Interviewer: A loop aspartate, set between a glycine and an arginine, marks this site on the pyrrolo-quinoline quinone repeat domain-containing protein from Sorangium.

The target sequence is: MSEYRTTAAAPVLVAAFLGQIFGIDPVTGRVLWEHKQDGAGITSTALLITPAAIYAAALSSVTCLRYPTGELLWEVKTATHGRATLVLEGDRLFVAKQGEVECFSITGQHLWHNRFKGKGMGPVALGVPGNVAQADDKD

The starting antibody Fv is: VH: QVQLVQSGAEVKKPGASVKVSCKASGYDFTFSAMHWVRQAPGQGLEWMGWIFPAYNLTNYAQKVQGRVTMTADTSTSTAYMDLRSLRSDDTAVYYCARQEPGKGMSVWGQGTTVTVSS VL: DIVMTQTPLSLSVTPGQPASISCKSSQSLENSLGINFFYWYLQKPGQPPQLLIYEGSKRFSGVPDRFSGSGSGTDFTLKISRVEAEDVGIYYCMQSRELPYTFGQGTKVEIK

A model of the two together, with the target as the first chain:
Amino acid sequence: MSEYRTTAAAPVLVAAFLGQIFGIDPVTGRVLWEHKQDGAGITSTALLITPAAIYAAALSSVTCLRYPTGELLWEVKTATHGRATLVLEGDRLFVAKQGEVECFSITGQHLWHNRFKGKGMGPVALGVPGNVAQADDKD
Amino acid sequence: QVQLVQSGAEVKKPGASVKVSCKASGYDFTFSAMHWVRQAPGQGLEWMGWIFPAYNLTNYAQKVQGRVTMTADTSTSTAYMDLRSLRSDDTAVYYCARQEPGKGMSVWGQGTTVTVSS
Amino acid sequence: DIVMTQTPLSLSVTPGQPASISCKSSQSLENSLGINFFYWYLQKPGQPPQLLIYEGSKRFSGVPDRFSGSGSGTDFTLKISRVEAEDVGIYYCMQSRELPYTFGQGTKVEIK
């Protein structure tokens, strides 16, 4: 008699592109759920995943979904448009696009925005000690 | 429908500890901040700290840092505030309060009176 | 810590008359997007506090429109256009711009 696994649910694989976020069974490849982001455009989607939540940044939005179920927790517009770099530290989510950085609370409240006026545009690397996200090399 | 029910009144001696519970219902306990606020007799409100249960993330007011521990049990939707090395000036009503995102402390527990006397 | 200073500390109001409470913060509570991390709470006798106003001017759900908040930065005002008996209690301002969150000392509102 073959033994089925009866342990806690396996991790869900998350894929995101073109403002579409999919939860995928990593064993079978089946799509378990999907979410379409507002303000997605054609830019690549940045992902940051914790045991409790999925943070996804698209062209003009940031979306937070419950991990692993894909339930929408919140979705907000970003002031800056473009490809994002994400860092989560403490109770804050940092979202950087086009030479600017925005800070949100982990519950989606917009806390601050630094435009770095006069310092140019482009991909942004973000980090604190032990927690660094590199800029996307493809514009 | 959203409700916070706190544990009953406590009488303690200086140097003891107290652990106040706050049972939540009617909302997403795991992904919402829970605050603790106290009010000494005849005095104003004093923020003590918060816990975000999903990440077990805490922030404490510096005045109580080192004496307070805030915890959450997501399986029972219950938050706890443990205050140690009690002093007479810790005599207060202790409230738990749920933060609604973007708005503030929208729902409060009924309060737990803690009296510290020799 | 950000100090929140309320004036007056006590108010005695004839029913049906307006009331006004001021709160000043020691630092700006406004972020770079114009959002004020400022709140008003009412604590009725024998009850826990209840949220009235958030972001300085937005009424919380179920709060009557006789309550209005105004101001920005460091200066905020709560107005009650026509005070009713149920409005008796202690009003607190609060900031969440920086940790620790801090409250004003309270304004007691009574009916004459």
């Amino acid at each position: 008699m073959s033994e089925y696994r009866t342990t806690a649910a396996a991790p869900v694989l998350v894929a995101a592109f073109l403002g579409q976020i999919f939860g995928i069974d990593p064993v079978t490849g089946r799509v378990l759920w999907e979410h379409k982001q507002d303000g997605a455009g054609i830019t690549s989607t940045a992902l940051l995943i914790t045991p409790a939540a999925i943070y996804a940044a698209a062209l003009s939005s940031v979306t937070c979904l419950r991990y692993p179920t894909g339930e929408l927790l919140w979705e907000v517009k970003t002031a800056t448009h473009g490809r994002a770099t994400l860092v989560l530290e403490g109770d804050r989510l940092f979202v950087a696009k086009q030479g600017e950085v925005e800070c949100f609370s982990i519950t989606g409240q917009h806390l601050w925005h630094n435009r770095f006026k006069g310092k140019g545009m482009g991909p942004v690397a973000l980090g604190v000690p032990g927690n660094v996200a590199q800029a996307d090399d493809k514009d | 429908q959203v409700q916070l029910v706190q544990s009953g009144a406590e009488v303690k001696k200086p140097g003891a500890s107290v652990k106040v519970s706050c049972k939540a219902s009617g909302y997403d306990f795991t992904f919402s901040a829970m605050h603790w606020v106290r009010q000494a007799p005849g005095q104003g409100l004093e923020w003590m700290g918060w816990i975000f249960p999903a990440y077990n993330l805490t922030n404490y007011a510096q005045k109580v840092q080192g004496r307070v521990t805030m915890t959450a049990d997501t399986s029972t939707s219950t938050a706890y505030m443990d205050l140690r090395s009690l002093r007479s000036d810790d005599t207060a009503v202790y409230y738990c309060a749920r933060q609604e995102p973007g708005k503030g402390m929208s729902v409060w527990g009924q309060g737990t009176t803690v009296t510290v006397s020799s | 810590d950000i100090v929140m200073t309320q004036t007056p500390l006590s108010l005695s109001v004839t029913p049906g008359q307006p009331a006004s409470i001021s709160c000043k913060s020691s630092q700006s509570l406004e972020n770079s997007l114009g959002i004020n991390f400022f709140y008003w709470y009412l604590q009725k006798p024998g009850q826990p506090p209840q949220l009235l106003i958030y972001e300085g001017s937005k009424r919380f759900s179920g709060v009557p429109d006789r309550f209005s908040g105004s101001g920005s930065g460091t200066d905020f005002t709560l107005k009650i256009s026509r005070v009713e008996a149920e409005d008796v209690g202690i009003y607190y301002c609060m900031q969440s711009r920086e940790l620790p969150y801090t409250f004003g000392q309270g304004t007691k509102v009574e009916i004459k």

How should we read the comparisons?

Designer: Every gain, loss or unchanged result is a computed estimate rather than a measurement, as is every structure. H: and L: mark the binder's heavy and light chains, each numbered sequentially, and target residues have no prefix. The template is the best design so far.

Interviewer: The first round is L:S32D+L:L99K. L:S32 hydrogen-bonds to the H113 backbone, while L:L99 has no lasting contact. What happens?

Designer: Predicted affinity increases, and this becomes the template. L:D32 keeps the backbone bond and rests against W112 and H113, L:K99 forms a salt bridge with the loop aspartate, D91, and H:T30 gains a hydrogen bond to R66. Either edit could be responsible.

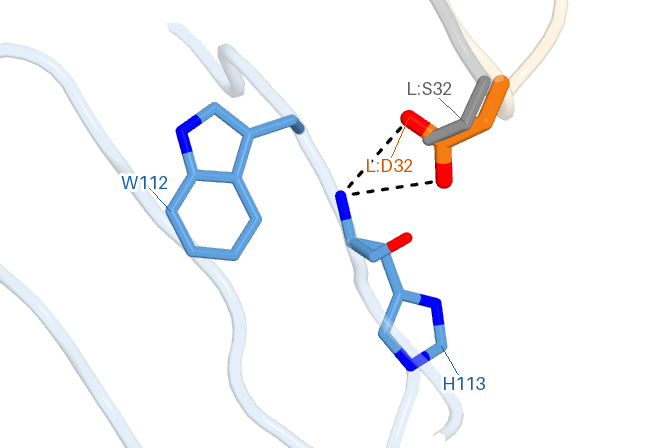
L:S32D beside W112 and H113, with the old side chain gray, the new one orange and target residues blue. The close-ups each come from a single predicted structure, whose polar contacts are dashed; a bond that most other predictions lack is treated as absent in the text.

Interviewer: What about H:F31W? The phenylalanine lies against A52, A53, C64 and L73.

Designer: The variant is expected to be a stronger binder, so the edit stays. Tryptophan covers A53, C64 and L73. It finds no new partner, but its broader ring may fill this hydrophobic patch better.

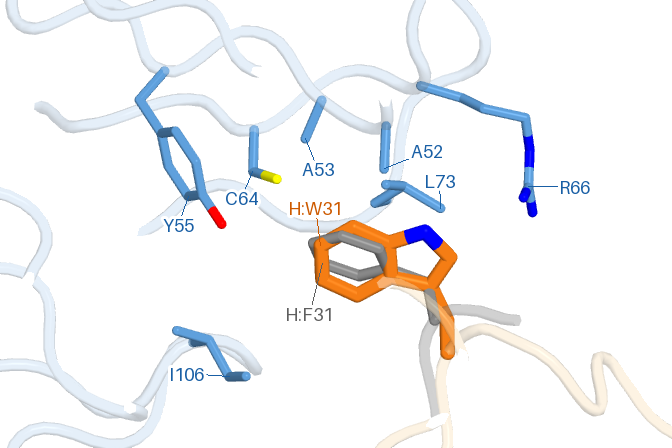
H:F31W among A52, A53, C64 and L73.

Interviewer: L:D32T replaces the aspartate that touches W112 and bonds to the H113 backbone. How does it fare?

Designer: Predicted affinity decreases sharply, and the aspartate stays. No reliable pose emerges, so contacts cannot explain the drop. Threonine's branched side chain may fit poorly so near the target backbone.

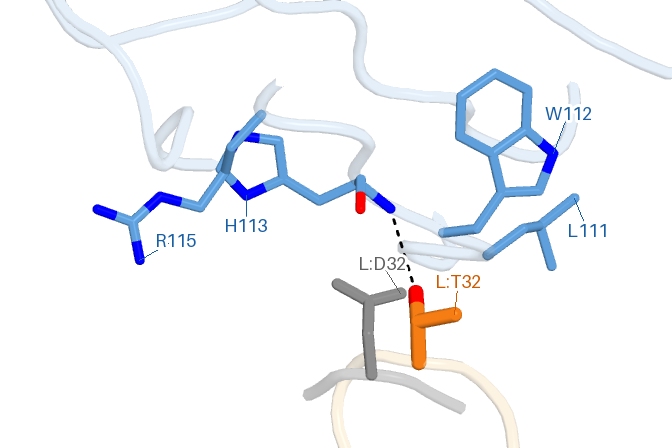
L:D32T near L111, W112, H113 and R115.

Interviewer: And L:D32S, returning serine to that spot beside W112 and H113?

Designer: That is predicted to diminish binding, so the template stands. Serine holds the backbone bond but loses the packing against both residues, which suggests aspartate contributes in its own right.

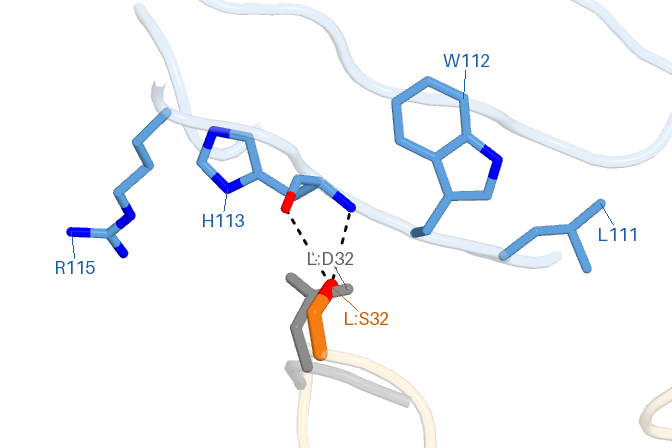
L:D32S near L111, W112, H113 and R115.

Interviewer: Next comes H:Y55F+L:L33Y. H:Y55 hydrogen-bonds to the target's T50 and Y55 and touches T50, A52 and I106. L:L33 leans on H110.

Designer: The pair is expected to give a much weaker binder and is set aside. The complex cannot be placed with confidence, and this round alone cannot divide the blame.

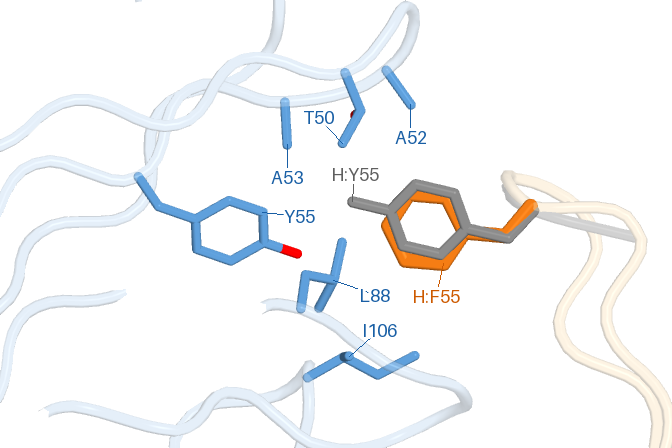
H:Y55F laid onto the template's pose, near the target's T50, A52, Y55 and I106.

Interviewer: What of H:F29I+L:D32S? H:F29 has no consistent target contact, and L:D32 meets W112 and H113.

Designer: Predicted affinity decreases steeply, leaving no trustworthy pose, and neither edit is kept. Serine alone already carries a cost. H:F29I may add to it by disturbing the support beneath its own loop.

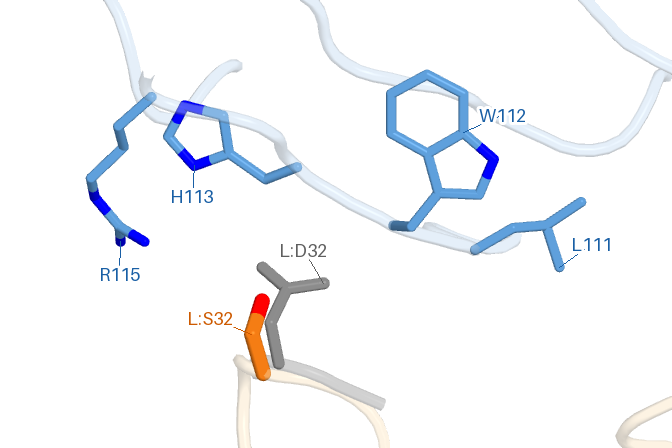
L:D32S laid onto the template's pose, near W112 and H113.

Interviewer: L:N31G changes an asparagine that hydrogen-bonds to the backbone of H110 and L111. What follows?

Designer: It is predicted to diminish binding greatly, so asparagine remains. The binding arrangement is uncertain, but glycine has no side chain to make those bonds, and it may also loosen the loop.

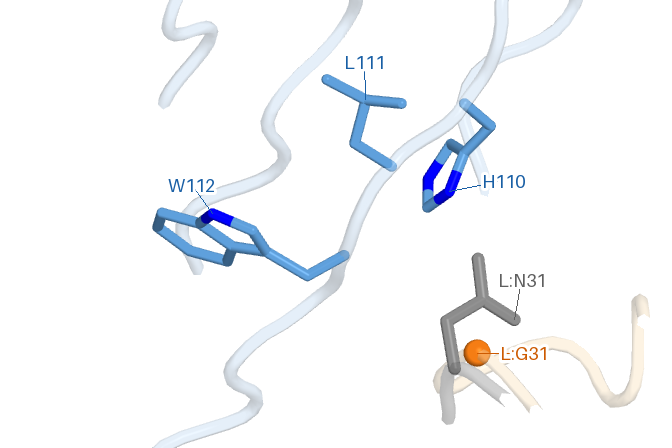
L:N31G beside H110, L111 and W112.

Interviewer: Now H:Y55F comes alone, at the tyrosine that bonds to the target's T50 and Y55.

Designer: This is predicted to boost binding and joins the template. The hydrogen bonds go, the ring settles against the target's A52, A53 and Y55, and H:W31 reaches T107. Nonpolar packing seems to suit this spot better than the hydroxyl does. That points to L:L33Y, alone or in combination, as the trouble in the earlier pair.

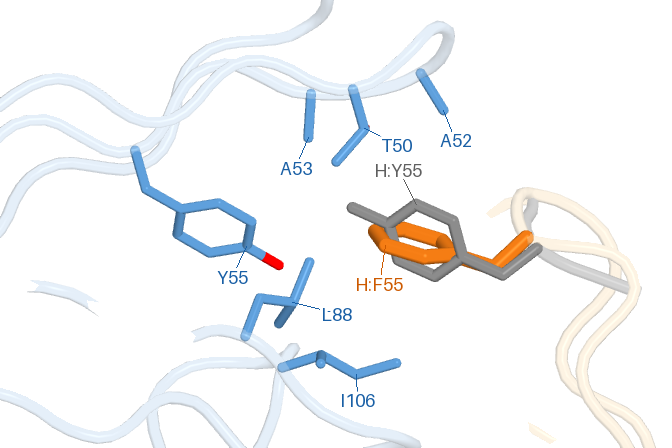
H:Y55F among the target's T50, A52, A53, Y55 and I106.

Interviewer: How about L:D32N, an amide in place of the acid that sits against W112 and H113?

Designer: A weaker binder is expected, and the template keeps aspartate. Asparagine retains the H113 backbone bond without the packing, although L:L33 now touches W112. Since the two side chains are similar in shape, the negative charge may matter, though no salt bridge appears to confirm it.

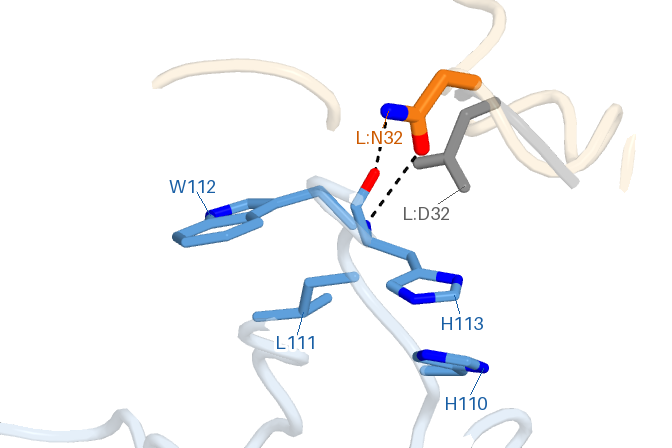
L:D32N near H110, L111, W112 and H113.

Interviewer: H:A54W replaces an alanine that only grazes A52. What is the result?

Designer: There is a large decrease in predicted affinity, so alanine stays. No dependable pose shows why, but tryptophan probably needs more room than this position offers.

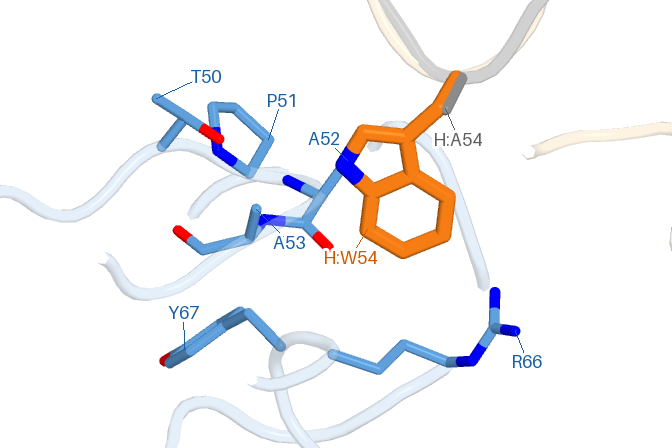
H:A54W laid onto the template's pose, near P51, A52, A53 and R66.

Interviewer: Then there is H:D28Y+H:L57D. H:D28 forms a salt bridge with R66, and H:L57 rests on G90 and D91.

Designer: This is expected to be a far weaker binder, and both edits are dropped. The pose is unresolved. Tyrosine would forfeit the salt bridge, while the new aspartate could repel D91, and either might account for the loss.

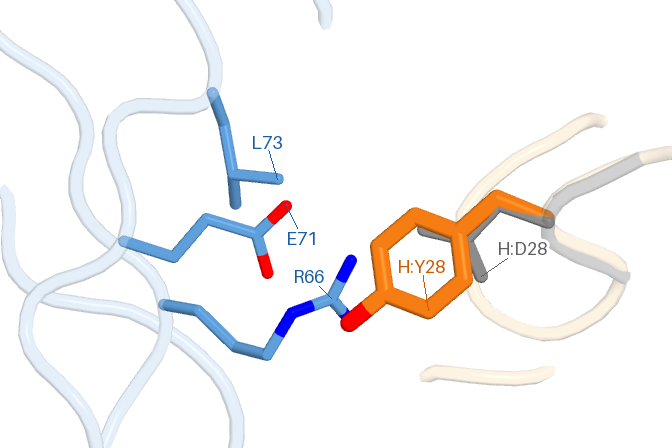
H:D28Y laid onto the template's pose, near R66, E71 and L73.

Interviewer: What does L:L33M do, where leucine lies against H110?

Designer: Predicted affinity is essentially unchanged, so leucine is retained. Methionine also lies against H110, while H:W31 loses touch with T107. A nonpolar side chain of about this size appears sufficient.

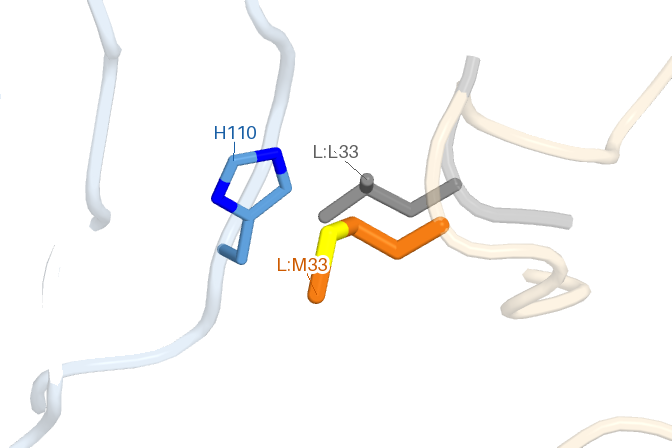
L:L33M beside H110.

Interviewer: And H:A33F, at an alanine with no regular target contact?

Designer: Predicted affinity increases, and the edit enters the template. The ring reaches D91, I106 and T107, which H:W50 and H:F52 already contact between them. It likely fills a space that alanine leaves empty.

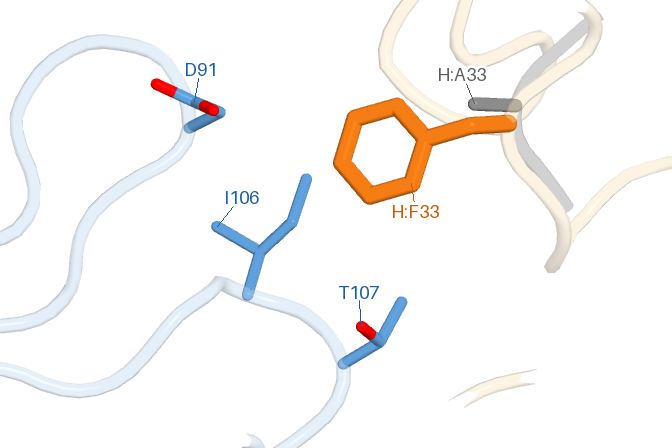
H:A33F beside D91, I106 and T107.

Interviewer: L:R97M changes an arginine that hydrogen-bonds to the L111 backbone. How does that compare?

Designer: Binding is predicted to stay about level, and the template keeps arginine. Methionine loses the bond and merely brushes R92, so that bond probably adds little overall.

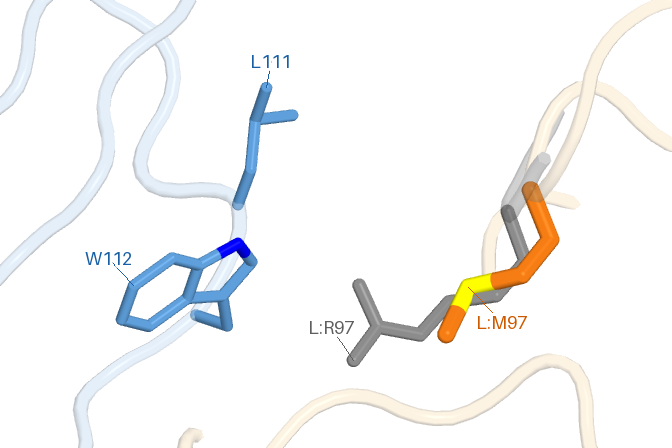
L:R97M near L111 and W112.

Interviewer: Which design ranks highest overall?

Designer: The one carrying H:F31W+H:A33F+H:Y55F+L:S32D+L:L99K. It is expected to be a much stronger binder than the start, and its interface is modelled with confidence.

Its sequence is: VH: QVQLVQSGAEVKKPGASVKVSCKASGYDFTWSFMHWVRQAPGQGLEWMGWIFPAFNLTNYAQKVQGRVTMTADTSTSTAYMDLRSLRSDDTAVYYCARQEPGKGMSVWGQGTTVTVSS VL: DIVMTQTPLSLSVTPGQPASISCKSSQSLENDLGINFFYWYLQKPGQPPQLLIYEGSKRFSGVPDRFSGSGSGTDFTLKISRVEAEDVGIYYCMQSREKPYTFGQGTKVEIK

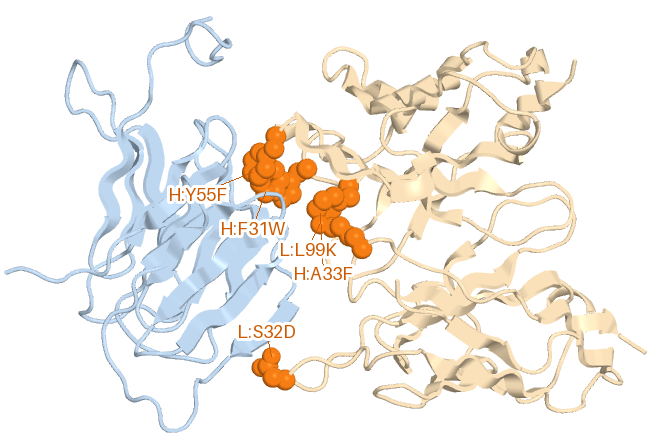
The whole final complex, with the target pale blue, the binder pale orange and side chains that differ from the start as orange spheres.

Interviewer: So what does this target want from a binder?

Designer: On the heavy chain, the predictions favor aromatic packing: H:W31 over A53, C64 and L73, H:F33 against D91, I106 and T107, and H:F55, without a hydroxyl, by A52 and A53. H:W50, H:F52 and H:L57 extend that surface.

On the light chain, they favor short polar side chains that bond to the target backbone, L:N31 at H110 and L:D32 at H113, with leucine or methionine at L:33. Salt bridges join H:D28 to R66 and L:K99 to D91, though neither is tested alone and the lysine also sits near the positive R92.

They disfavor glycine at L:31, serine, asparagine and especially threonine at L:32, and tryptophan at H:54. L:L33Y, H:F29I, H:D28Y and H:L57D also look risky, but that evidence comes only from paired edits.